Antibody Fv design against a DUF4926 domain-containing protein from Pseudomonadota

Target sequence: MKPKINDVVRLICDMLGESLQAGALGVVVEEHSYPEEAYEIEFSSENGKTIAQLALLPNQFVLIAV

Starting Fv: VH: QVQLQESGPGLVKPSETLSLTCTVSGGSINNSRYDWGWIRQPPGKGLEWIGSIYYGGLTFYNPSLKSRVTISVDTSKNQFSLKMNSMTAADTAVYYCARTDIGVIYDGKPQILVTITYWGQGTLVTVSS VL: QSALTQPPSVSGAPGQRVAISCTGSSANVEAGSFFHWYQQLPRTAPKLLIYGNNKRPSGVPDRFSGSQSGTSASLVITGLQPEDEADYFCQSYDLRLNRYVFGTGTKVTVL

Structure prediction before any mutation:
Amino acid sequence: MKPKINDVVRLICDMLGESLQAGALGVVVEEHSYPEEAYEIEFSSENGKTIAQLALLPNQFVLIAV
Amino acid sequence: QVQLQESGPGLVKPSETLSLTCTVSGGSINNSRYDWGWIRQPPGKGLEWIGSIYYGGLTFYNPSLKSRVTISVDTSKNQFSLKMNSMTAADTAVYYCARTDIGVIYDGKPQILVTITYWGQGTLVTVSS
Amino acid sequence: QSALTQPPSVSGAPGQRVAISCTGSSANVEAGSFFHWYQQLPRTAPKLLIYGNNKRPSGVPDRFSGSQSGTSASLVITGLQPEDEADYFCQSYDLRLNRYVFGTGTKVTVL
Repeated sequence: MKPKINDVVRLICDMLGESLQAGALGVVVEEHSYPEEAYEIEFSSENGKTIAQLALLPNQFVLIAV
Repeated sequence: QVQLQESGPGLVKPSETLSLTCTVSGGSINNSRYDWGWIRQPPGKGLEWIGSIYYGGLTFYNPSLKSRVTISVDTSKNQFSLKMNSMTAADTAVYYCARTDIGVIYDGKPQILVTITYWGQGTLVTVSS
Repeated sequence: QSALTQPPSVSGAPGQRVAISCTGSSANVEAGSFFHWYQQLPRTAPKLLIYGNNKRPSGVPDRFSGSQSGTSASLVITGLQPEDEADYFCQSYDLRLNRYVFGTGTKVTVL
């Protein structure tokens, strides 16, 4: 199924510019369809402090089935 | 119900490699909700996380052990494994496999919750000549 | 990355209340983080007791409760019973690094 806002995802590639490694857990905060399918993902510490927020393509993460 | 069972040798010689397998029954290892981990406890002491694996192959290791630890998964056998090189007397411990659940709780916004939910019975590994 | 600090032991008489502290620091725990607690009965594997600071899995009596403040957590046992004699470990998780941090453990003795 397609990711939706508030879904949990796991990063499967490194994002060196953001100091994020594959395996990082994040939450979908926005969906994009133009110019191509992409998702805005927020990576936070447990207290809700945003570490990074970036647009990712579907092949850069997997959906966590919750 | 999900059950985890460690298997492997109980005695390892110094400088040799420890190899343990965890067999999962009552549920599939092939599930994005779960990470699969190894934790050890020296006799009379506390718990030390060794590392974890996501079924897709991503691994996470305790930095103090990373240089000599490899964790792998075999989804066709519903198993995951630990190899630890260069064993010493300090590595004598009970070794546990464990399942970690990735969940979410909602309190105005989603909050990711990562919880160890099931532990194996543990297997004692003694490092001795 | 140091362990979470717990008292080595606490004790109480049957029916009493005991509390176990779990102290982190800004170096190993983000303020407001979730803490989990495990009970380890003698010669057994640990078992999940409290998760997400204050939630009880099915089968855990309501005399066990947890709380969190800042980088620290507390487990409270009310109505202490002989079967509560065990080791108790707290644990936090670093979401950014996918790392587990365990507490040093507390032995609860029932007098």

Antibody residues carry the prefix H: (heavy) or L: (light), and target residues have none. Numbering runs sequentially along each chain, not by an antibody scheme. All structures and outcomes here are computational predictions, untested by experiment.

The site combines strand residues, including V8, R10, L25 and V27, with the loops at Q21–A22, S45–I51 and I64–V66. In the starting model, CDR-H3 lays H:I102, H:V104, H:P110 and H:I112 across a largely hydrophobic surface. H:D35 forms a salt bridge with R10, which is flanked by H:Y54, H:L58 and H:F60. H:S32 and H:R33 meet the target's C-terminus, while the light chain mainly faces the S45 loop. Each candidate is made from, and compared with, the best design so far, called the parent.

The first candidate combines H:F60L and L:E30L, and the pair is predicted to be tolerated. The smaller leucine at H:60 gives up the ring's packing on R10 and G23, and L:L30 no longer rests on S45. H:Y55 picks up V62, which may offset these losses. Neither mutation is kept.

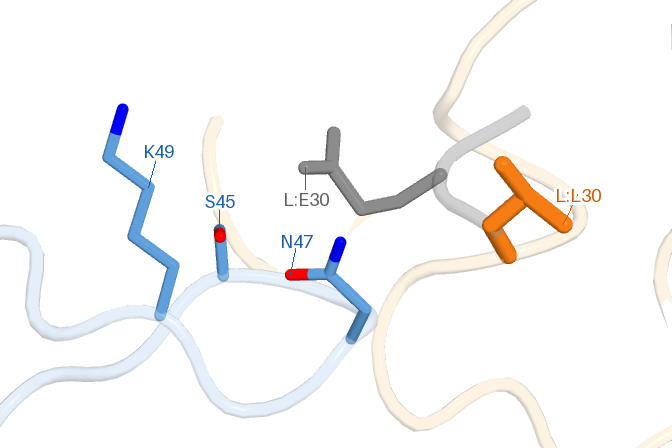
L:E30L near S45, N47 and K49, with the old side chain in gray, the new one in orange and target residues in blue. These views use one predicted model apiece and draw its polar contacts as dashes; the text goes by what most predictions agree on, which may be fewer bonds.

With H:Q111R, the modelled interaction gets stronger. The glutamine only grazes E46, whereas arginine hydrogen bonds to its backbone and packs against N47. Extra reach and a positive charge plausibly suit this acidic loop, although no salt bridge appears. Nearby, L:E30 and L:L95 gain hydrogen bonds to the loop while L:F34 loses its hold on E46. This candidate becomes the parent.

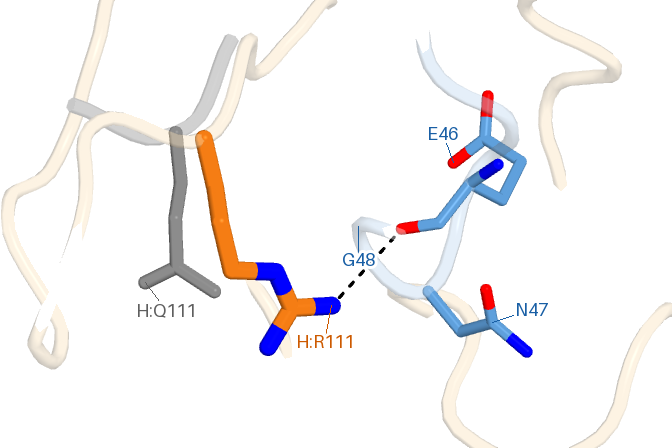
H:Q111R beside E46, N47 and G48.

H:D35G together with H:I102L gives a far poorer predicted binder. Glycine has no side chain to pair with R10, so the salt bridge disappears, and H:F60 also leaves R10. Leucine at H:102 still covers L25 and I64. The lost charge pair is the likelier cause, but the two mutations are not separated here.

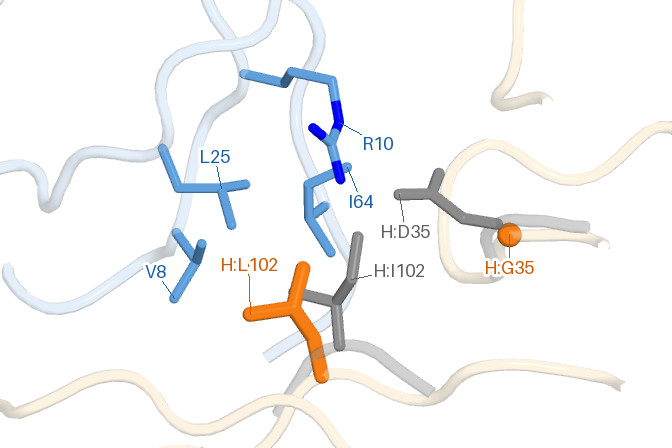
H:I102L and H:D35G with V8, R10, L25 and I64.

L:E30N with L:N98Q leaves predicted binding about where it was. The shorter asparagine at L:30 drops the hydrogen bond to S45. At L:98, previously only loosely in contact, the longer glutamine packs on G23 and hydrogen bonds to the A24 backbone. Loss and gain may cancel, or both may be minor, and the parent stays.

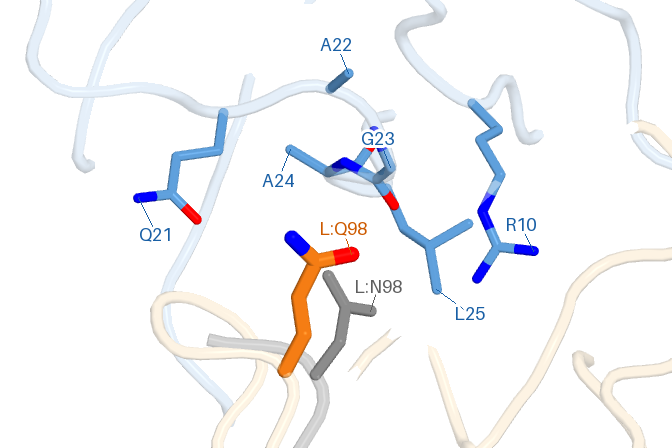
L:N98Q alongside R10 and the stretch from Q21 to L25.

The combination of H:Y54H and H:P110Q is predicted to be harmful. Histidine still lies against R10, and glutamine keeps the V27 contact while adding a hydrogen bond to the N6 backbone. However, H:V104 leaves V8 and H:S32 loses its bond to L63. Removing proline may loosen CDR-H3, though the smaller ring at H:54 could also be responsible.

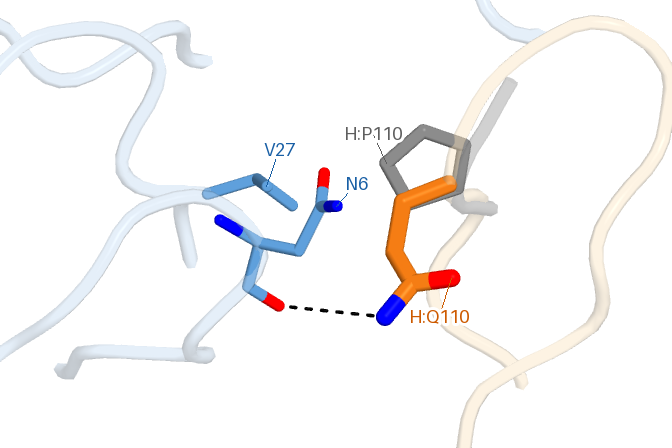
H:P110Q next to N6 and V27.

A candidate carrying H:I102E and L:F34L is predicted to bind much more weakly. The glutamate gains a salt bridge with R10, but it sits against L25 and I64, where isoleucine offered a purely hydrocarbon surface. Partly burying a carboxylate there probably costs more than the bridge returns. L:34 is only marginally in contact with E46 before and after.

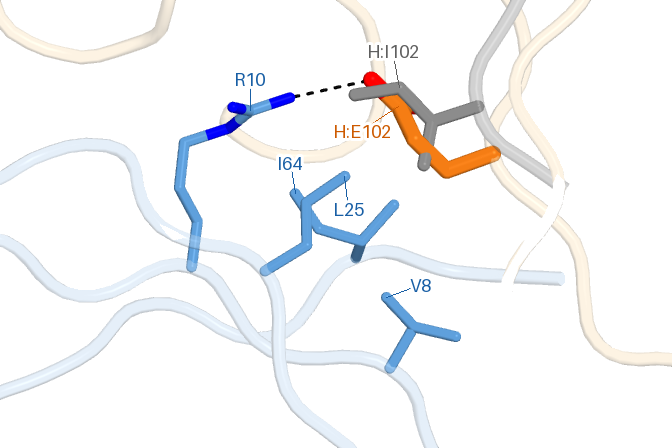
H:I102E among V8, R10, L25 and I64.

L:F34L alone also weakens the modelled interaction, though less severely, which suggests that H:I102E adds a penalty of its own. The faint contact with E46 does not explain the decline. H:V104 loses V8, H:R33 loses V66 and L:L95 loses its backbone bond to E46, so the ring may help support the surrounding loops.

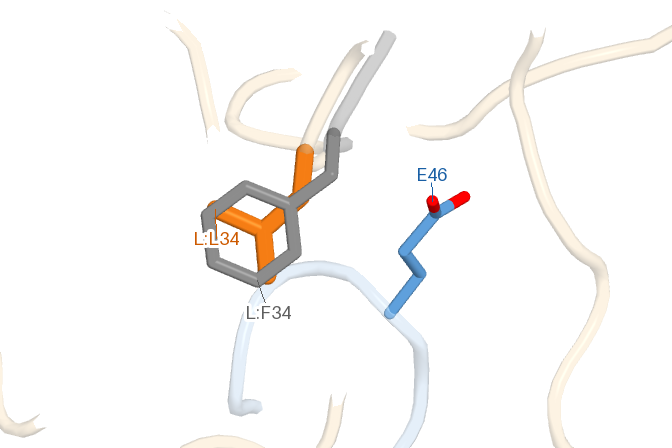
L:F34L near E46.

L:L95F is predicted to be damaging. Phenylalanine packs on L25 and E46 as leucine does, but the backbone hydrogen bond from this position to E46 is gone. L:F34 regains E46, while H:R33 slips off V66. The bulkier ring may shift the fit without reaching any new surface. The parent keeps leucine.

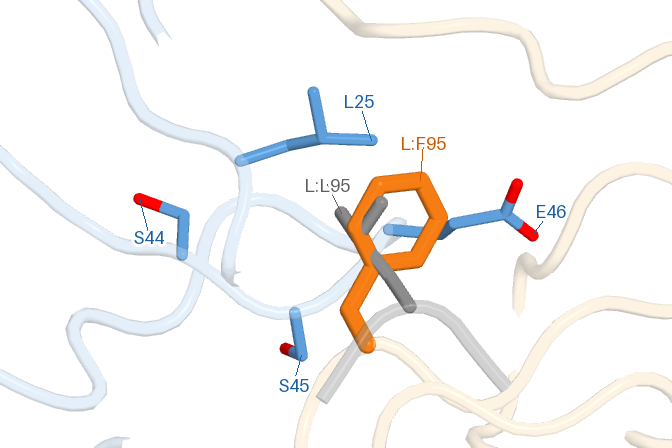
L:L95F with L25, S44, S45 and E46.

L:N98L paired with L:Y100F makes a better predicted binder. Leucine settles against Q21, G23 and A24, where the small glycine and alanine leave room for a nonpolar side chain. The L:R96 backbone also gains a hydrogen bond to Q21. L:100 has no stable target contact as either residue, so any effect of removing its hydroxyl is presumably indirect. Neither mutation can be credited alone, and both pass into the new parent.

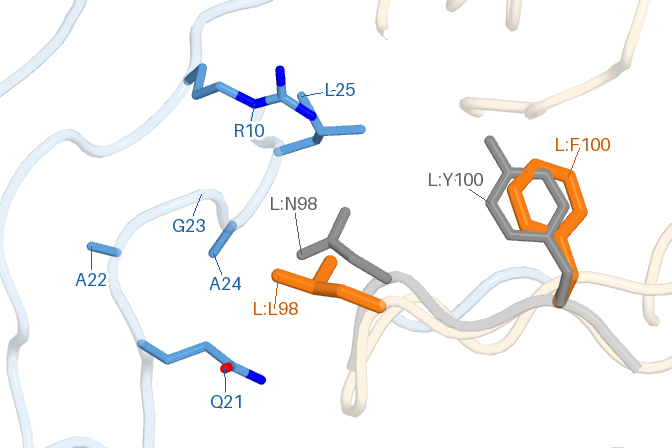
L:N98L and L:Y100F, shown with R10 and Q21 through L25.

Changing that leucine again, L:L98Y, is predicted to be harmless but brings no gain. Tyrosine gives up the packing on Q21, G23 and A24 and merely brushes R10, while H:Y106 gains contact with N6. Since the packing can go at so little cost, it may not be the whole reason for the preceding improvement. Leucine is retained.

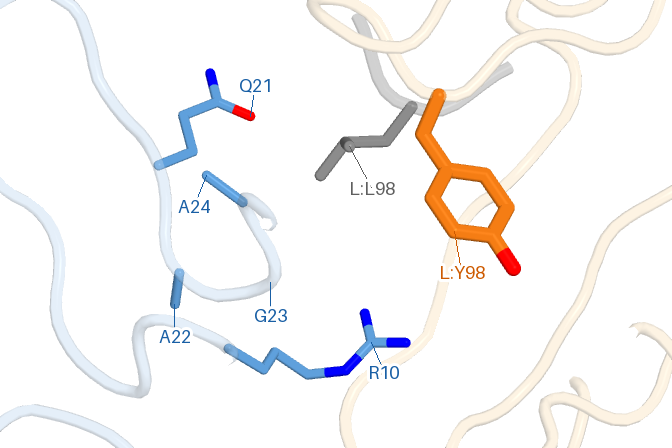
L:L98Y near R10, Q21, A22, G23 and A24.

When H:D35L is combined with L:L98M, the modelled interaction gets weaker. Leucine is close to aspartate in size but uncharged, and the R10 salt bridge is lost. Methionine keeps only G23 from the patch at L:98. Given that tyrosine is tolerated at that position, the change at H:35 is the stronger suspect.

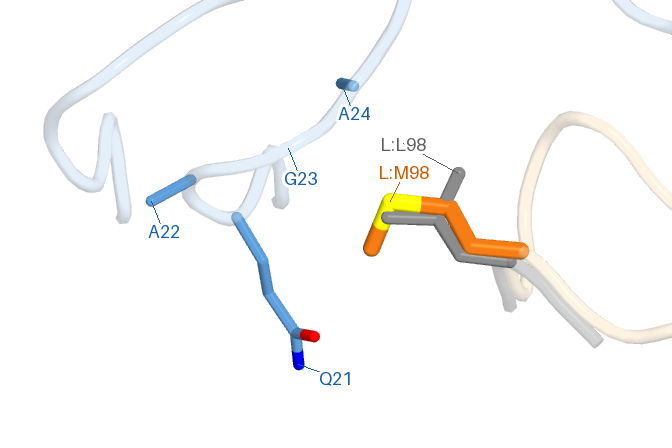
L:L98M against Q21, A22, G23 and A24.

H:S32R and L:E30D together make little difference to predicted binding. Arginine loses the serine's hydrogen bonds to the L63 and A65 backbone, along with its packing on I64. Aspartate still bonds to S45 but now only packs against N47. These polar contacts appear dispensable in this combination, and the parent is unchanged.

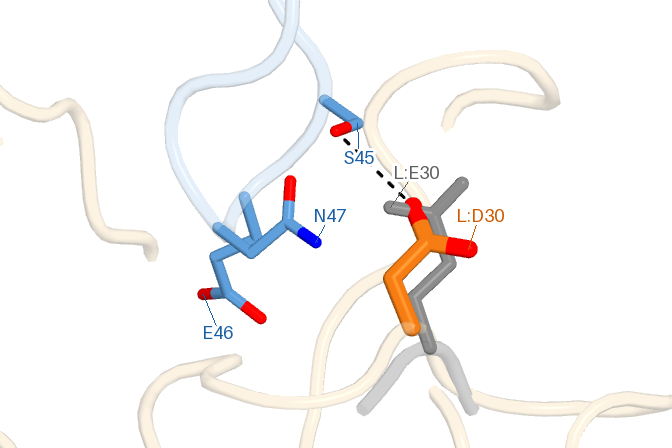
L:E30D beside S45, E46 and N47.

H:Y106R is predicted to be advantageous. Tyrosine makes only glancing contact with N6, whereas arginine hydrogen bonds to the backbone of both N6 and V66. Its long side chain and multiple donors seem well suited to spanning the two ends of the target chain. H:V104 also gains packing on V66, although H:S32 loses I64 and A65. The mutation is carried forward.

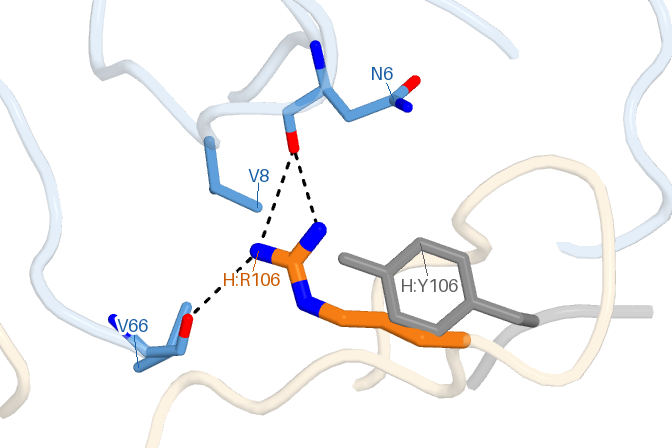
H:Y106R with N6, V8 and V66.

The modelled interaction holds steady with L:A31Q. This position hydrogen bonds to N47 through its own backbone, which glutamine does just as alanine does. The longer side chain adds no contact and is not adopted.

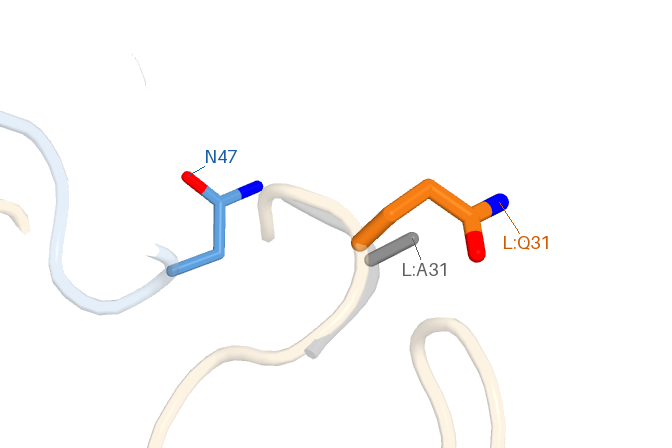
L:A31Q next to N47.

H:V104P yields a poorer predicted binder. Proline stays on V8 but loses V66, as does H:R33, and H:R106 loses its hydrogen bonds to N6 and V66. Proline restricts the backbone and lacks an amide hydrogen, so it probably reshapes the part of CDR-H3 that positions the arginine.

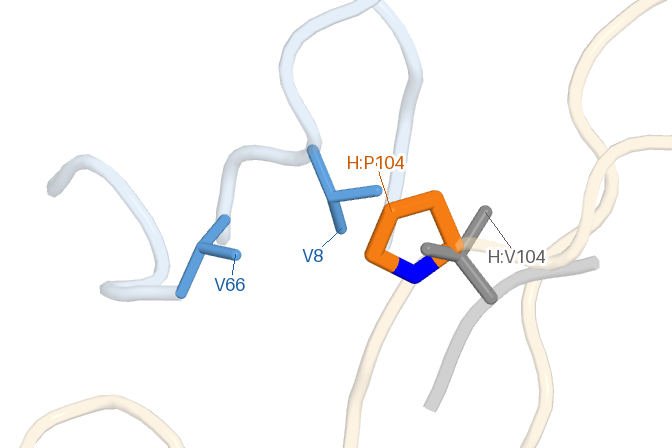
H:V104P near V8 and V66.

With H:D35W as its only mutation, the Fv is predicted to bind more weakly. Tryptophan trades the R10 salt bridge for packing on L25, and L:E30 loses its bond to S45. This single change is the clearest sign that added hydrophobic bulk does not substitute for the charge pair.

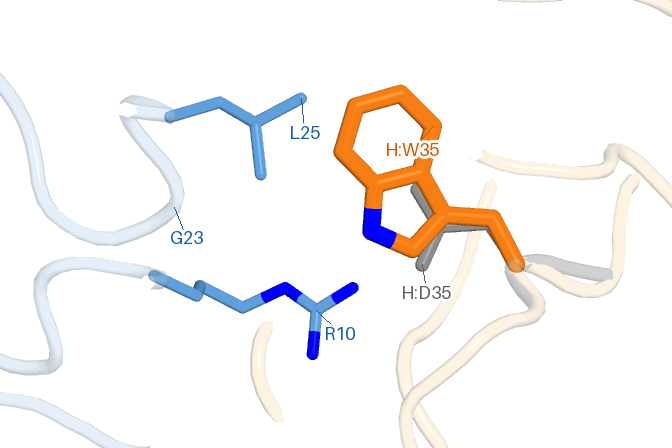
H:D35W with R10, G23 and L25.

H:D35S plus H:F60Y is predicted to be harmful. Tyrosine at H:60 moves from G23 to pack on Q21 and A22, hydrogen bonding to Q21 and the A22 backbone. Serine, however, makes no lasting target contact, and H:R106 loses its bond to V66. The missing salt bridge again fits the result, leaving the value of H:F60Y alone unknown. The parent stands.

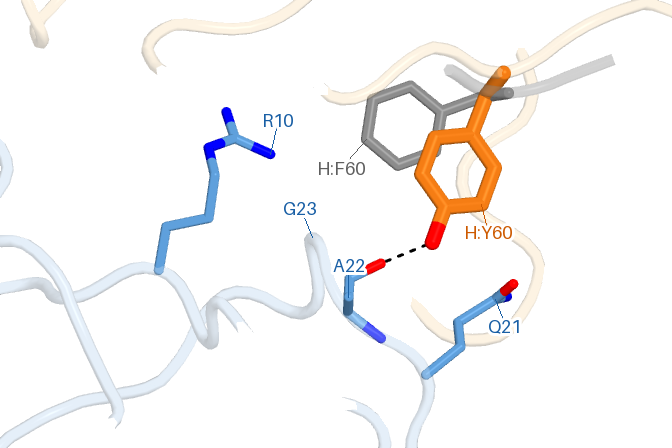
H:F60Y near R10, Q21, A22 and G23.

The best design overall carries H:Y106R, H:Q111R, L:N98L and L:Y100F. It is a far better predicted binder than the starting Fv, and its interface is modelled with confidence.

Final Fv: VH: QVQLQESGPGLVKPSETLSLTCTVSGGSINNSRYDWGWIRQPPGKGLEWIGSIYYGGLTFYNPSLKSRVTISVDTSKNQFSLKMNSMTAADTAVYYCARTDIGVIRDGKPRILVTITYWGQGTLVTVSS VL: QSALTQPPSVSGAPGQRVAISCTGSSANVEAGSFFHWYQQLPRTAPKLLIYGNNKRPSGVPDRFSGSQSGTSASLVITGLQPEDEADYFCQSYDLRLLRFVFGTGTKVTVL

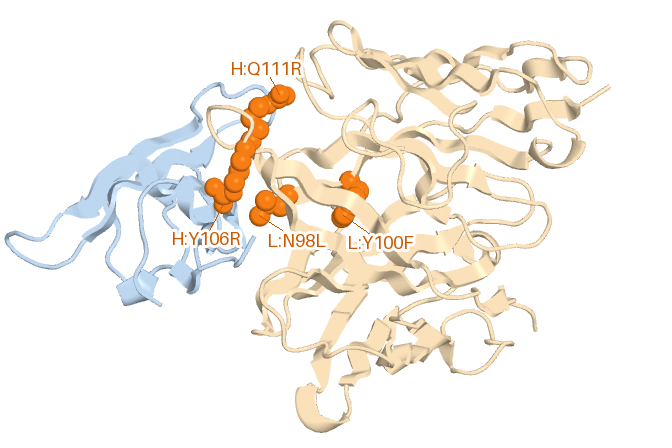
The whole final complex, with the target in pale blue, the Fv in pale orange and side chains that differ from the start as orange spheres.

Against this target, the predictions favor a hydrophobic center surrounded by well-placed charged groups. The center uses aliphatic side chains: H:I102 on L25 and I64, H:V104 on V8 and V66, and H:I112, which is never varied, across V8 and L25–V27. H:P110 rests on N6 and V27. R10 is best met by aspartate at H:35, as every candidate that replaces it fares worse.

At the edges, the predictions favor arginines that reach the target backbone, H:R106 to N6 and V66 and H:R111 to E46. In the final model H:K109 also forms a salt bridge with E42, though no mutation probes it. On the light chain, phenylalanine is preferred at L:34 and leucine at L:95. Leucine or tyrosine serves at L:98 alongside L:F100, and L:30, L:31 and H:32 appear permissive.

The changes to avoid are removing the charge at H:35, placing a carboxylate at H:102, putting proline at H:104, shrinking L:34 to leucine and enlarging L:95 to phenylalanine. An added hydrogen bond or salt bridge is no guarantee of better predicted binding when the same candidate disturbs the center or the pairing of H:D35 with R10.